# A minibinder against a trypanosomatid copper chaperone

The starting design is a 93-residue minibinder that lays its beta strands across a mostly helical surface of the target, a putative cytochrome c oxidase copper chaperone from Trypanosomatidae. All structures and binding outcomes here are computed predictions, not measurements.

Target sequence: MGNSASSVGGAVPPQQQDQRQSSKTPSCKICCACPQERRTRDECTLLRNVDECETEIEAFYACLRREGFSAEEVNALKRNTKTM

Starting binder: QPYELRFEDLSENRLRIELFFAPLTILELERVSENRAFLYKITEDFMEPVALVTFEGGRVIFYRNGREKTARTSANPDDLEGRATAAIELLLQ

Here is the predicted structure of the unmutated complex.
Amino acid sequence: MGNSASSVGGAVPPQQQDQRQSSKTPSCKICCACPQERRTRDECTLLRNVDECETEIEAFYACLRREGFSAEEVNALKRNTKTM
Amino acid sequence: QPYELRFEDLSENRLRIELFFAPLTILELERVSENRAFLYKITEDFMEPVALVTFEGGRVIFYRNGREKTARTSANPDDLEGRATAAIELLLQ
């Protein structure tokens, strides 16, 4: 069963203990996960209003789900980022 | 409105900023390309995006909540501390 995943180029997090790509178990803490998608979301919300950035926001949360964060963890993060 | 900045390189493109006001504020400037960087406020549990800053034609442009502020700066891409200073000066206005 081959499990090949394209690596996503982006801002490189500092040295992490990420030894494989897997959507089932997070490779890092949620605060540093999905750096490309986080950057895209933040760029949109800083340049425009949050309500104009639904696609970018959802892409970030979709990436978190692929990284293996639970729905509880993602929902907690949604509540914390509402104060932008 | 006196303040003091102290810097620590986290990596080639990431600069930690200690902003000394009455309470210490921790920020991070993350360069994402030659002339674009994000400014974050660092708290215990997450990074709050504060601004996108761009550098063109001797100016810094500070974007937050769909608004912009600008000022002159001589800081180049390799001078992250100078660029952070310019961004913080706009943040505090």
């Amino acid at each position: 069963m081959g499990n090949s995943a394209s690596s996503v180029g982006g801002a490189v997090p500092p040295q992490q203990q990420d030894q494989r790509q897997s959507s089932k178990t997070p490779s890092c803490k949620i605060c540093c996960a999905c750096p490309q998608e986080r950057r895209t979301r933040d760029e949109c919300t800083l340049l425009r209003n949050v309500d104009e950035c639904e696609t970018e926001i959802e892409a970030f949360y979709a990436c978190l789900r692929r990284e293996g964060f639970s729905a509880e963890e993602v929902n907690a993060l949604k509540r914390n980022t509402k104060t932008m | 409105q006196p303040y003091e900045l102290r810097f620590e390189d986290l990596s080639e493109n990431r600069l930690r900023i200690e902003l000394f006001f009455a309470p210490l504020t921790i920020l991070e400037l993350e360069r994402v390309s030659e002339n674009r960087a994000f400014l974050y406020k660092i708290t215990e549990d997450f990074m709050e995006p504060v601004a996108l800053v761009t550098f063109e034609g001797g100016r810094v442009i500070f974007y937050r909540n769909g608004r912009e502020k600008t000022a002159r700066t001589s800081a180049n891409p390799d001078d992250l501390e100078g660029r952070a200073t310019a961004a913080i000066e706009l943040l505090l206005q």

Binder F38 sits centrally, against target R39, D42, E43 and L46. Around it, binder E30 and R36 form salt bridges with target R39 and E43, respectively. Binder V32 leans on target R39, and binder Y40 hydrogen-bonds to target D42.

Binder P49, L52 and Y63 together cover target L46, L47 and M84, while binder N65 and G66 make backbone hydrogen bonds with target L46. Binder F46 rests on target N80 and T81. Swaps always name binder residues, and each step is made from and compared with the reference, the best design so far.

## Strands 4 and 5, facing target D42 and N80

Step 1 pairs Y40R with F46V and is predicted to improve binding. The tyrosine's hydrogen bond to target D42 becomes a salt bridge, while the smaller valine only grazes target L77, N80 and T81. Charge pairing is a plausible source of the gain, though the swaps are not separated. Both carry forward.

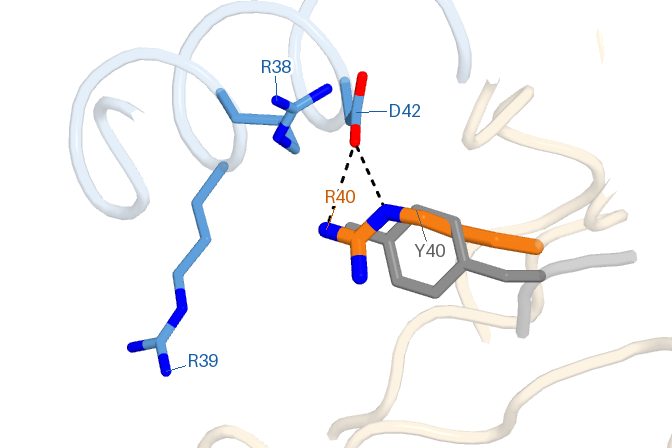
Y40R beside target R38, R39 and D42, with the old side chain gray, the new one orange and target residues blue. The close-ups each come from a single predicted structure, whose polar contacts are dashed; the text follows the consensus of the predictions, so the two can differ.

Step 2 combines V46T, E48Y and N65M, and predicted affinity falls sharply. Binder T46 just brushes target N80, and binder M65 keeps the backbone bond to target L46. Unlike the glutamate, binder Y48 engages target N80, T81 and M84, hydrogen-bonding to the N80 backbone. These contacts do not explain the loss.

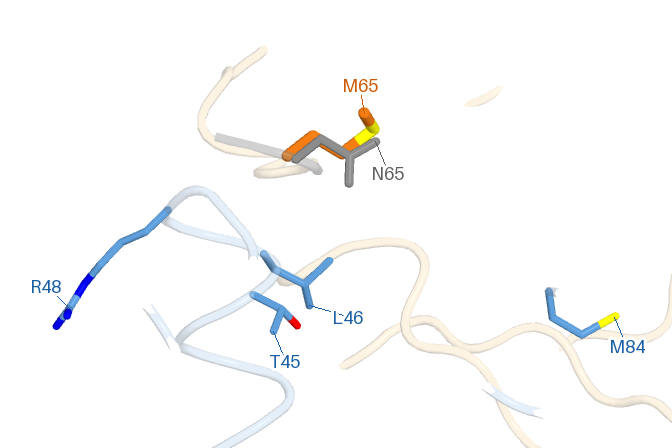
N65M with target T45, L46, R48 and M84.

In step 3, E48Q leaves predicted affinity essentially unchanged. Neither the acid nor the amide holds a steady contact with the target, and the reference keeps E48.

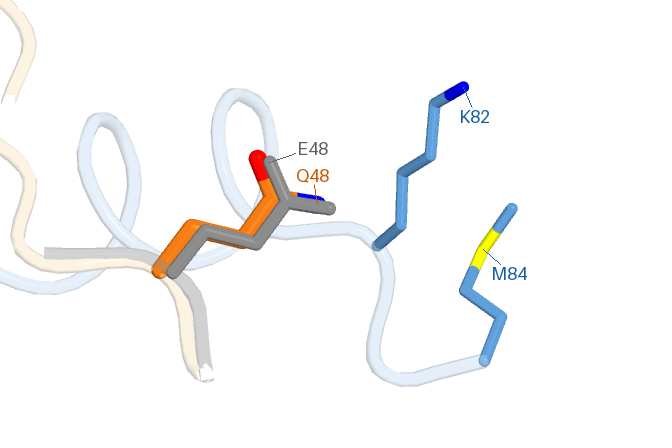
E48Q with target K82 and M84.

Step 4, R40K, ranks worse. Lysine keeps the positive charge but loses the salt bridge to target D42, and binder M47 comes away from target C31. Arginine's longer reach and broad, hydrogen-bonding tip probably matter as well as its charge.

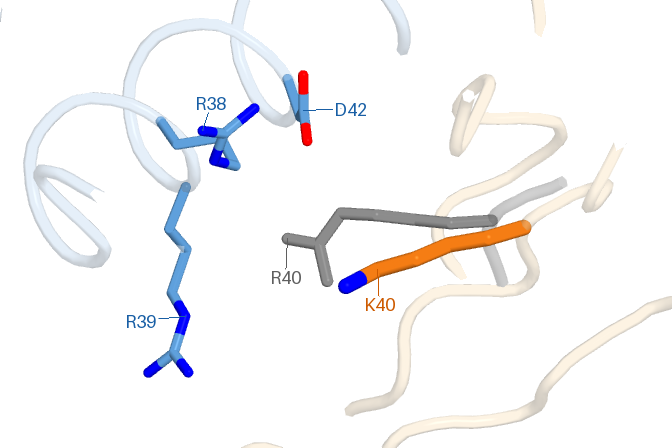
R40K with target R38, R39 and D42.

Step 5 introduces F38L, R40M and D45N, which together are predicted to impair binding severely. The variant cannot be placed reliably, so its contacts are unknown. It gives up the central aromatic ring and the charge that pairs with target D42. Either seems costlier than altering binder D45, which only skims target C31 in the reference.

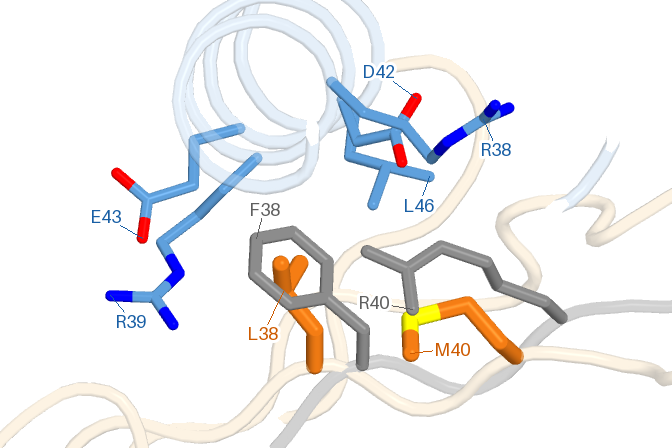
F38L and R40M with target R38, R39, D42, E43 and L46.

## Around the target's K82 loop

With K41A and E48Q in step 6, predicted affinity increases. Binder position 41 has no steady target contact before or after, while binder Q48 now lightly meets target T81 through M84. Since E48Q alone is neutral, the gain appears to need K41A, by itself or in concert with the glutamine. Both swaps enter the reference.

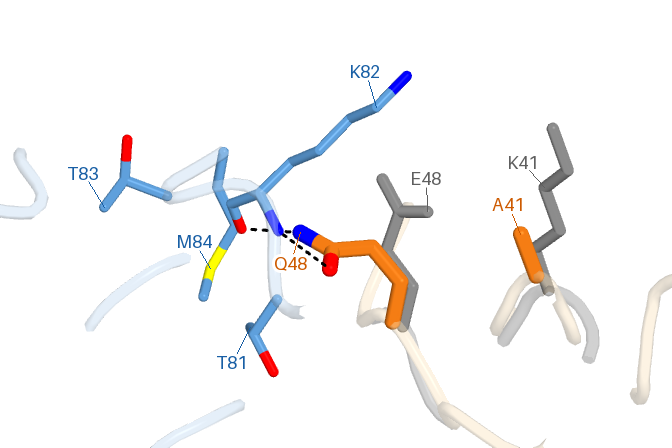
E48Q and K41A with target T81, K82, T83 and M84.

Step 7 makes T43E, E56D and K69R, and the design ranks better. Binder E43 comes just within reach of target K82, whereas the threonine has no steady partner. The other two positions stay off the target. Attraction between glutamate and lysine may help, but so faint a contact cannot assign the credit. All three are kept.

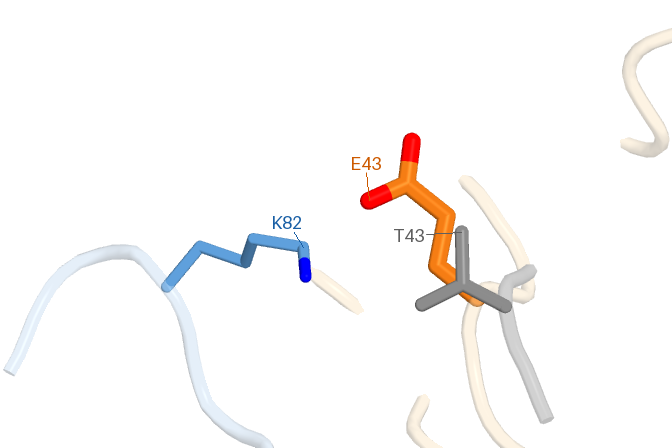
T43E with target K82.

## The target's R39 to L47 stretch and the binder's loops

Step 8, E30W with V46Q, lowers predicted affinity greatly. Tryptophan loses the salt bridge to target R39 and finds no substitute. Binder Q46 lies against target L77 and N80 as the valine does, but binder Q48 loses its packing and hydrogen bond with target K82. Either disturbance could contribute.

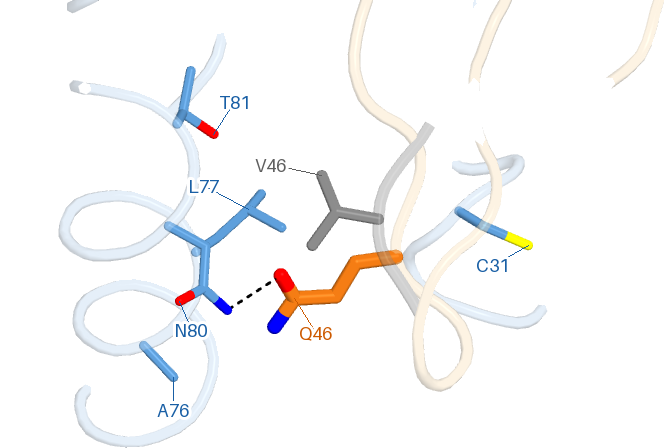
V46Q with target C31, A76, L77, N80 and T81.

Step 9 brings R36I, P49H and Y63V, and ranks far worse. No dependable bound arrangement emerges. In the reference, binder R36 pairs with target E43, binder P49 fits against target D42, L46 and M84, and binder Y63 covers target L47. A lost charge, a crowded proline site and reduced hydrophobic cover are all possible causes.

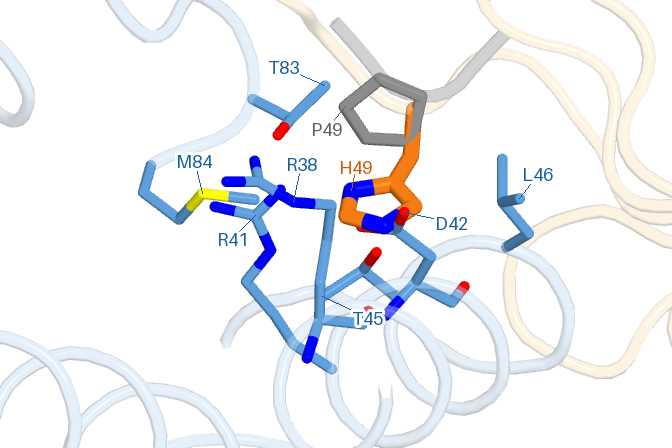
P49H, with the variant laid onto the earlier design's pose, beside target R38, R41, D42, T45, L46, T83 and M84.

In step 10, L24E is predicted to impair binding. This binder loop position has no steady target contact as either leucine or glutamate, so the contacts offer no explanation.

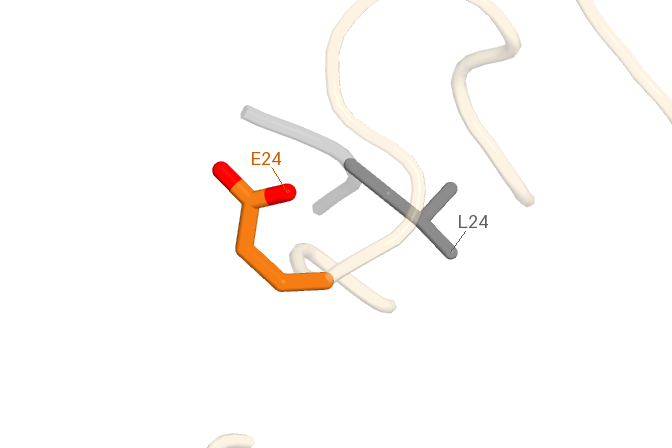
L24E, with the old binder laid onto the new pose and no target residue close enough to draw.

Step 11 makes the loop swap E44G, and predicted affinity is higher. Glycine gives up the glutamate's contact with target N80, and its neighbours rearrange. Binder D45 reaches target I30, binder M47 gains target R38, and binder V46 trades target L77 for T81. Binder Q48 loses a hydrogen bond to the target N80 backbone. Glycine's flexibility may let this segment settle more comfortably, and the swap joins the reference.

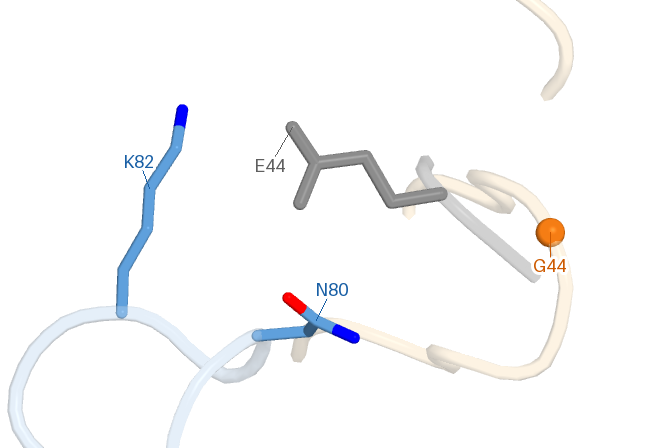
E44G with target N80 and K82.

Step 12 couples R40Y with P49L and ranks far worse. The binder's placement is too uncertain to read new contacts. Tyrosine cannot form the salt bridge to target D42, and leucine may fit poorly where the compact proline meets target D42, L46 and M84.

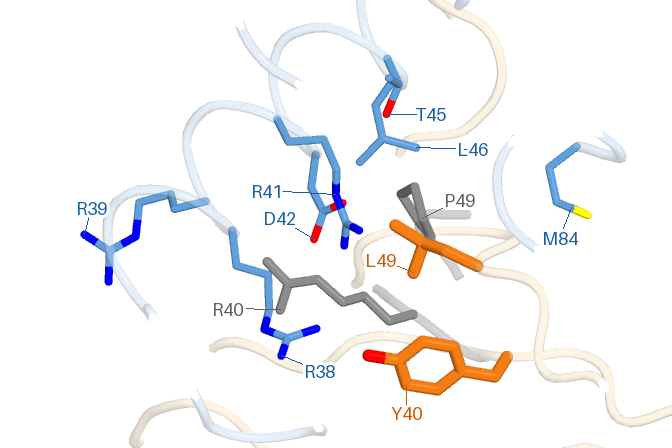
P49L and R40Y with target R38, R39, R41, D42, T45, L46 and M84.

With E30I alone in step 13, predicted affinity decreases steeply. The salt bridge to target R39 disappears, as do binder D45's contact with target I30 and binder M47's backbone hydrogen bond with target R41. New contacts from binder Q48 and G66 do not compensate. This single swap suggests that target R39 needs an acidic partner, a role no hydrophobic side chain can fill.

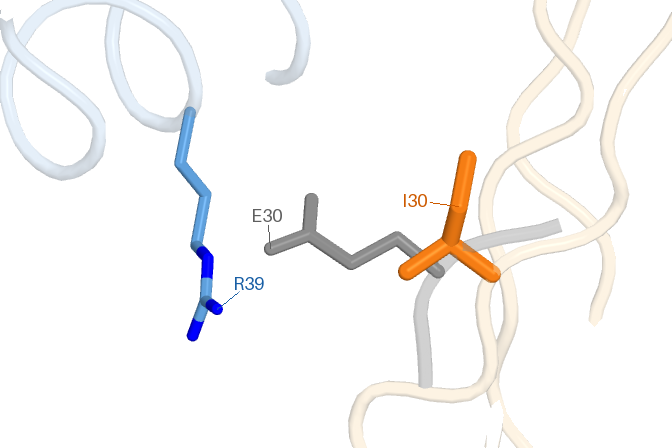
E30I with target R39.

## The target's I30 and L77 patch and the central helix

Step 14, E30Q with D45W, gives lower predicted affinity. Glutamine resembles glutamate in shape but is uncharged and does not hold target R39. Binder W45 keeps target I30 and adds target A76, L77 and N80. Among other shifts, binder E43 forms a salt bridge with target K82, while binder M47 loses target C31 and R41. The added contacts may soften the loss at target R39, or glutamine may simply be better tolerated than isoleucine.

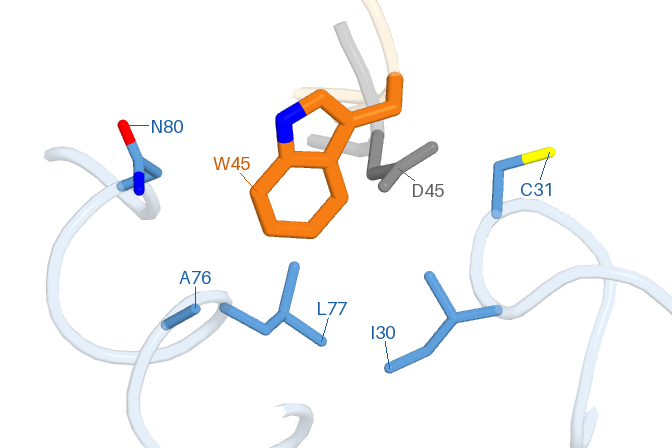
D45W with target I30, C31, A76, L77 and N80.

Step 15 joins L10A to V46F and is predicted to impair binding strongly. Binder position 46 moves from target N80 and T81 to A76, L77 and N80, while binder D45 loses target I30 and binder M47 loses its bond to target R41. The ring may displace this segment. Binder position 10 stays off the target, but shortening it could affect the binder's own fold.

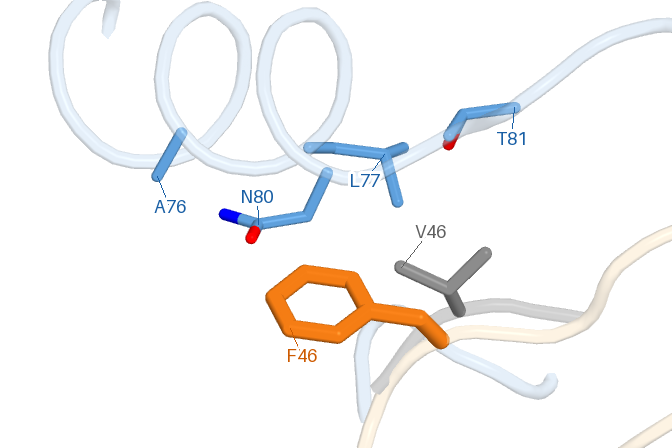
V46F with target A76, L77, N80 and T81.

In step 16, R40Y and Y63R make predicted affinity much lower. Binder Y40 touches and hydrogen-bonds to target D42 without the charge pairing. Binder R63 still meets target L47, though a charged side chain probably suits that leucine less than an aromatic ring does. Binder D45, V46 and M47 also lose target I30, T81 and C31, respectively. Neither swap can be blamed alone.

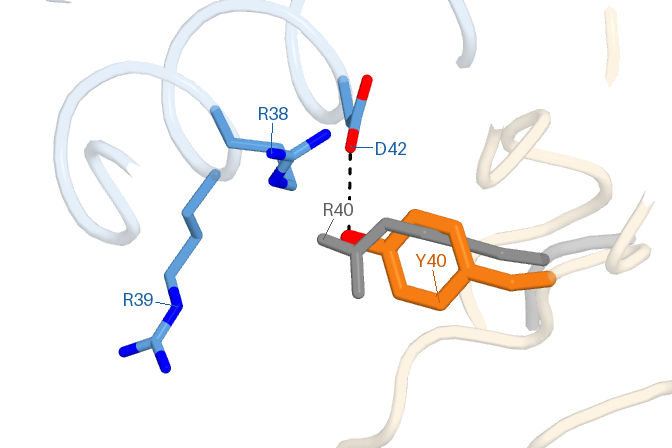
R40Y with target R38, R39 and D42.

## The whole interface

The best design is the reference from step 11, carrying Y40R, K41A, T43E, E44G, F46V, E48Q, E56D and K69R. It ranks far better than the start, and its interface is predicted with confidence.

Final binder: QPYELRFEDLSENRLRIELFFAPLTILELERVSENRAFLRAIEGDVMQPVALVTFDGGRVIFYRNGRERTARTSANPDDLEGRATAAIELLLQ

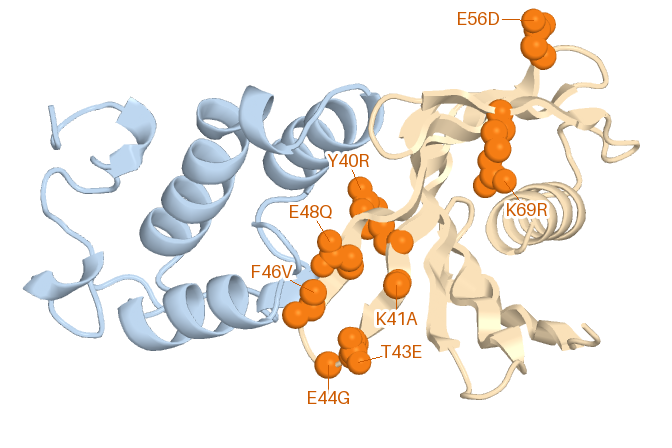
The final complex, with the target pale blue, the binder pale orange and side chains that differ from the start as orange spheres.

The predictions favor complementary charges along the target helix: binder E30 for target R39, binder R40 for target D42 and binder R36 for target E43. Single swaps support the first two pairings. Alongside these, the favored designs keep an aromatic F38, a compact P49 and hydrophobic L52 and Y63 over target L46 and L47, although none of these binder residues is tested alone.

Toward the target's N80 to M84 stretch, the predictions favor a flexible G44 and a binder with a small hydrophobic V46, an alanine at 41 and a Q48 amide that reaches the target K82 backbone. Support for the last three comes from combined swaps.

The clearest things to avoid in the binder are removing the acid at 30, replacing R40 even with lysine, and putting glutamate at 24. Extra contacts alone are a poor guide, since designs with large aromatics at binder 45 or 48 reach more of the target yet have lower predicted affinity.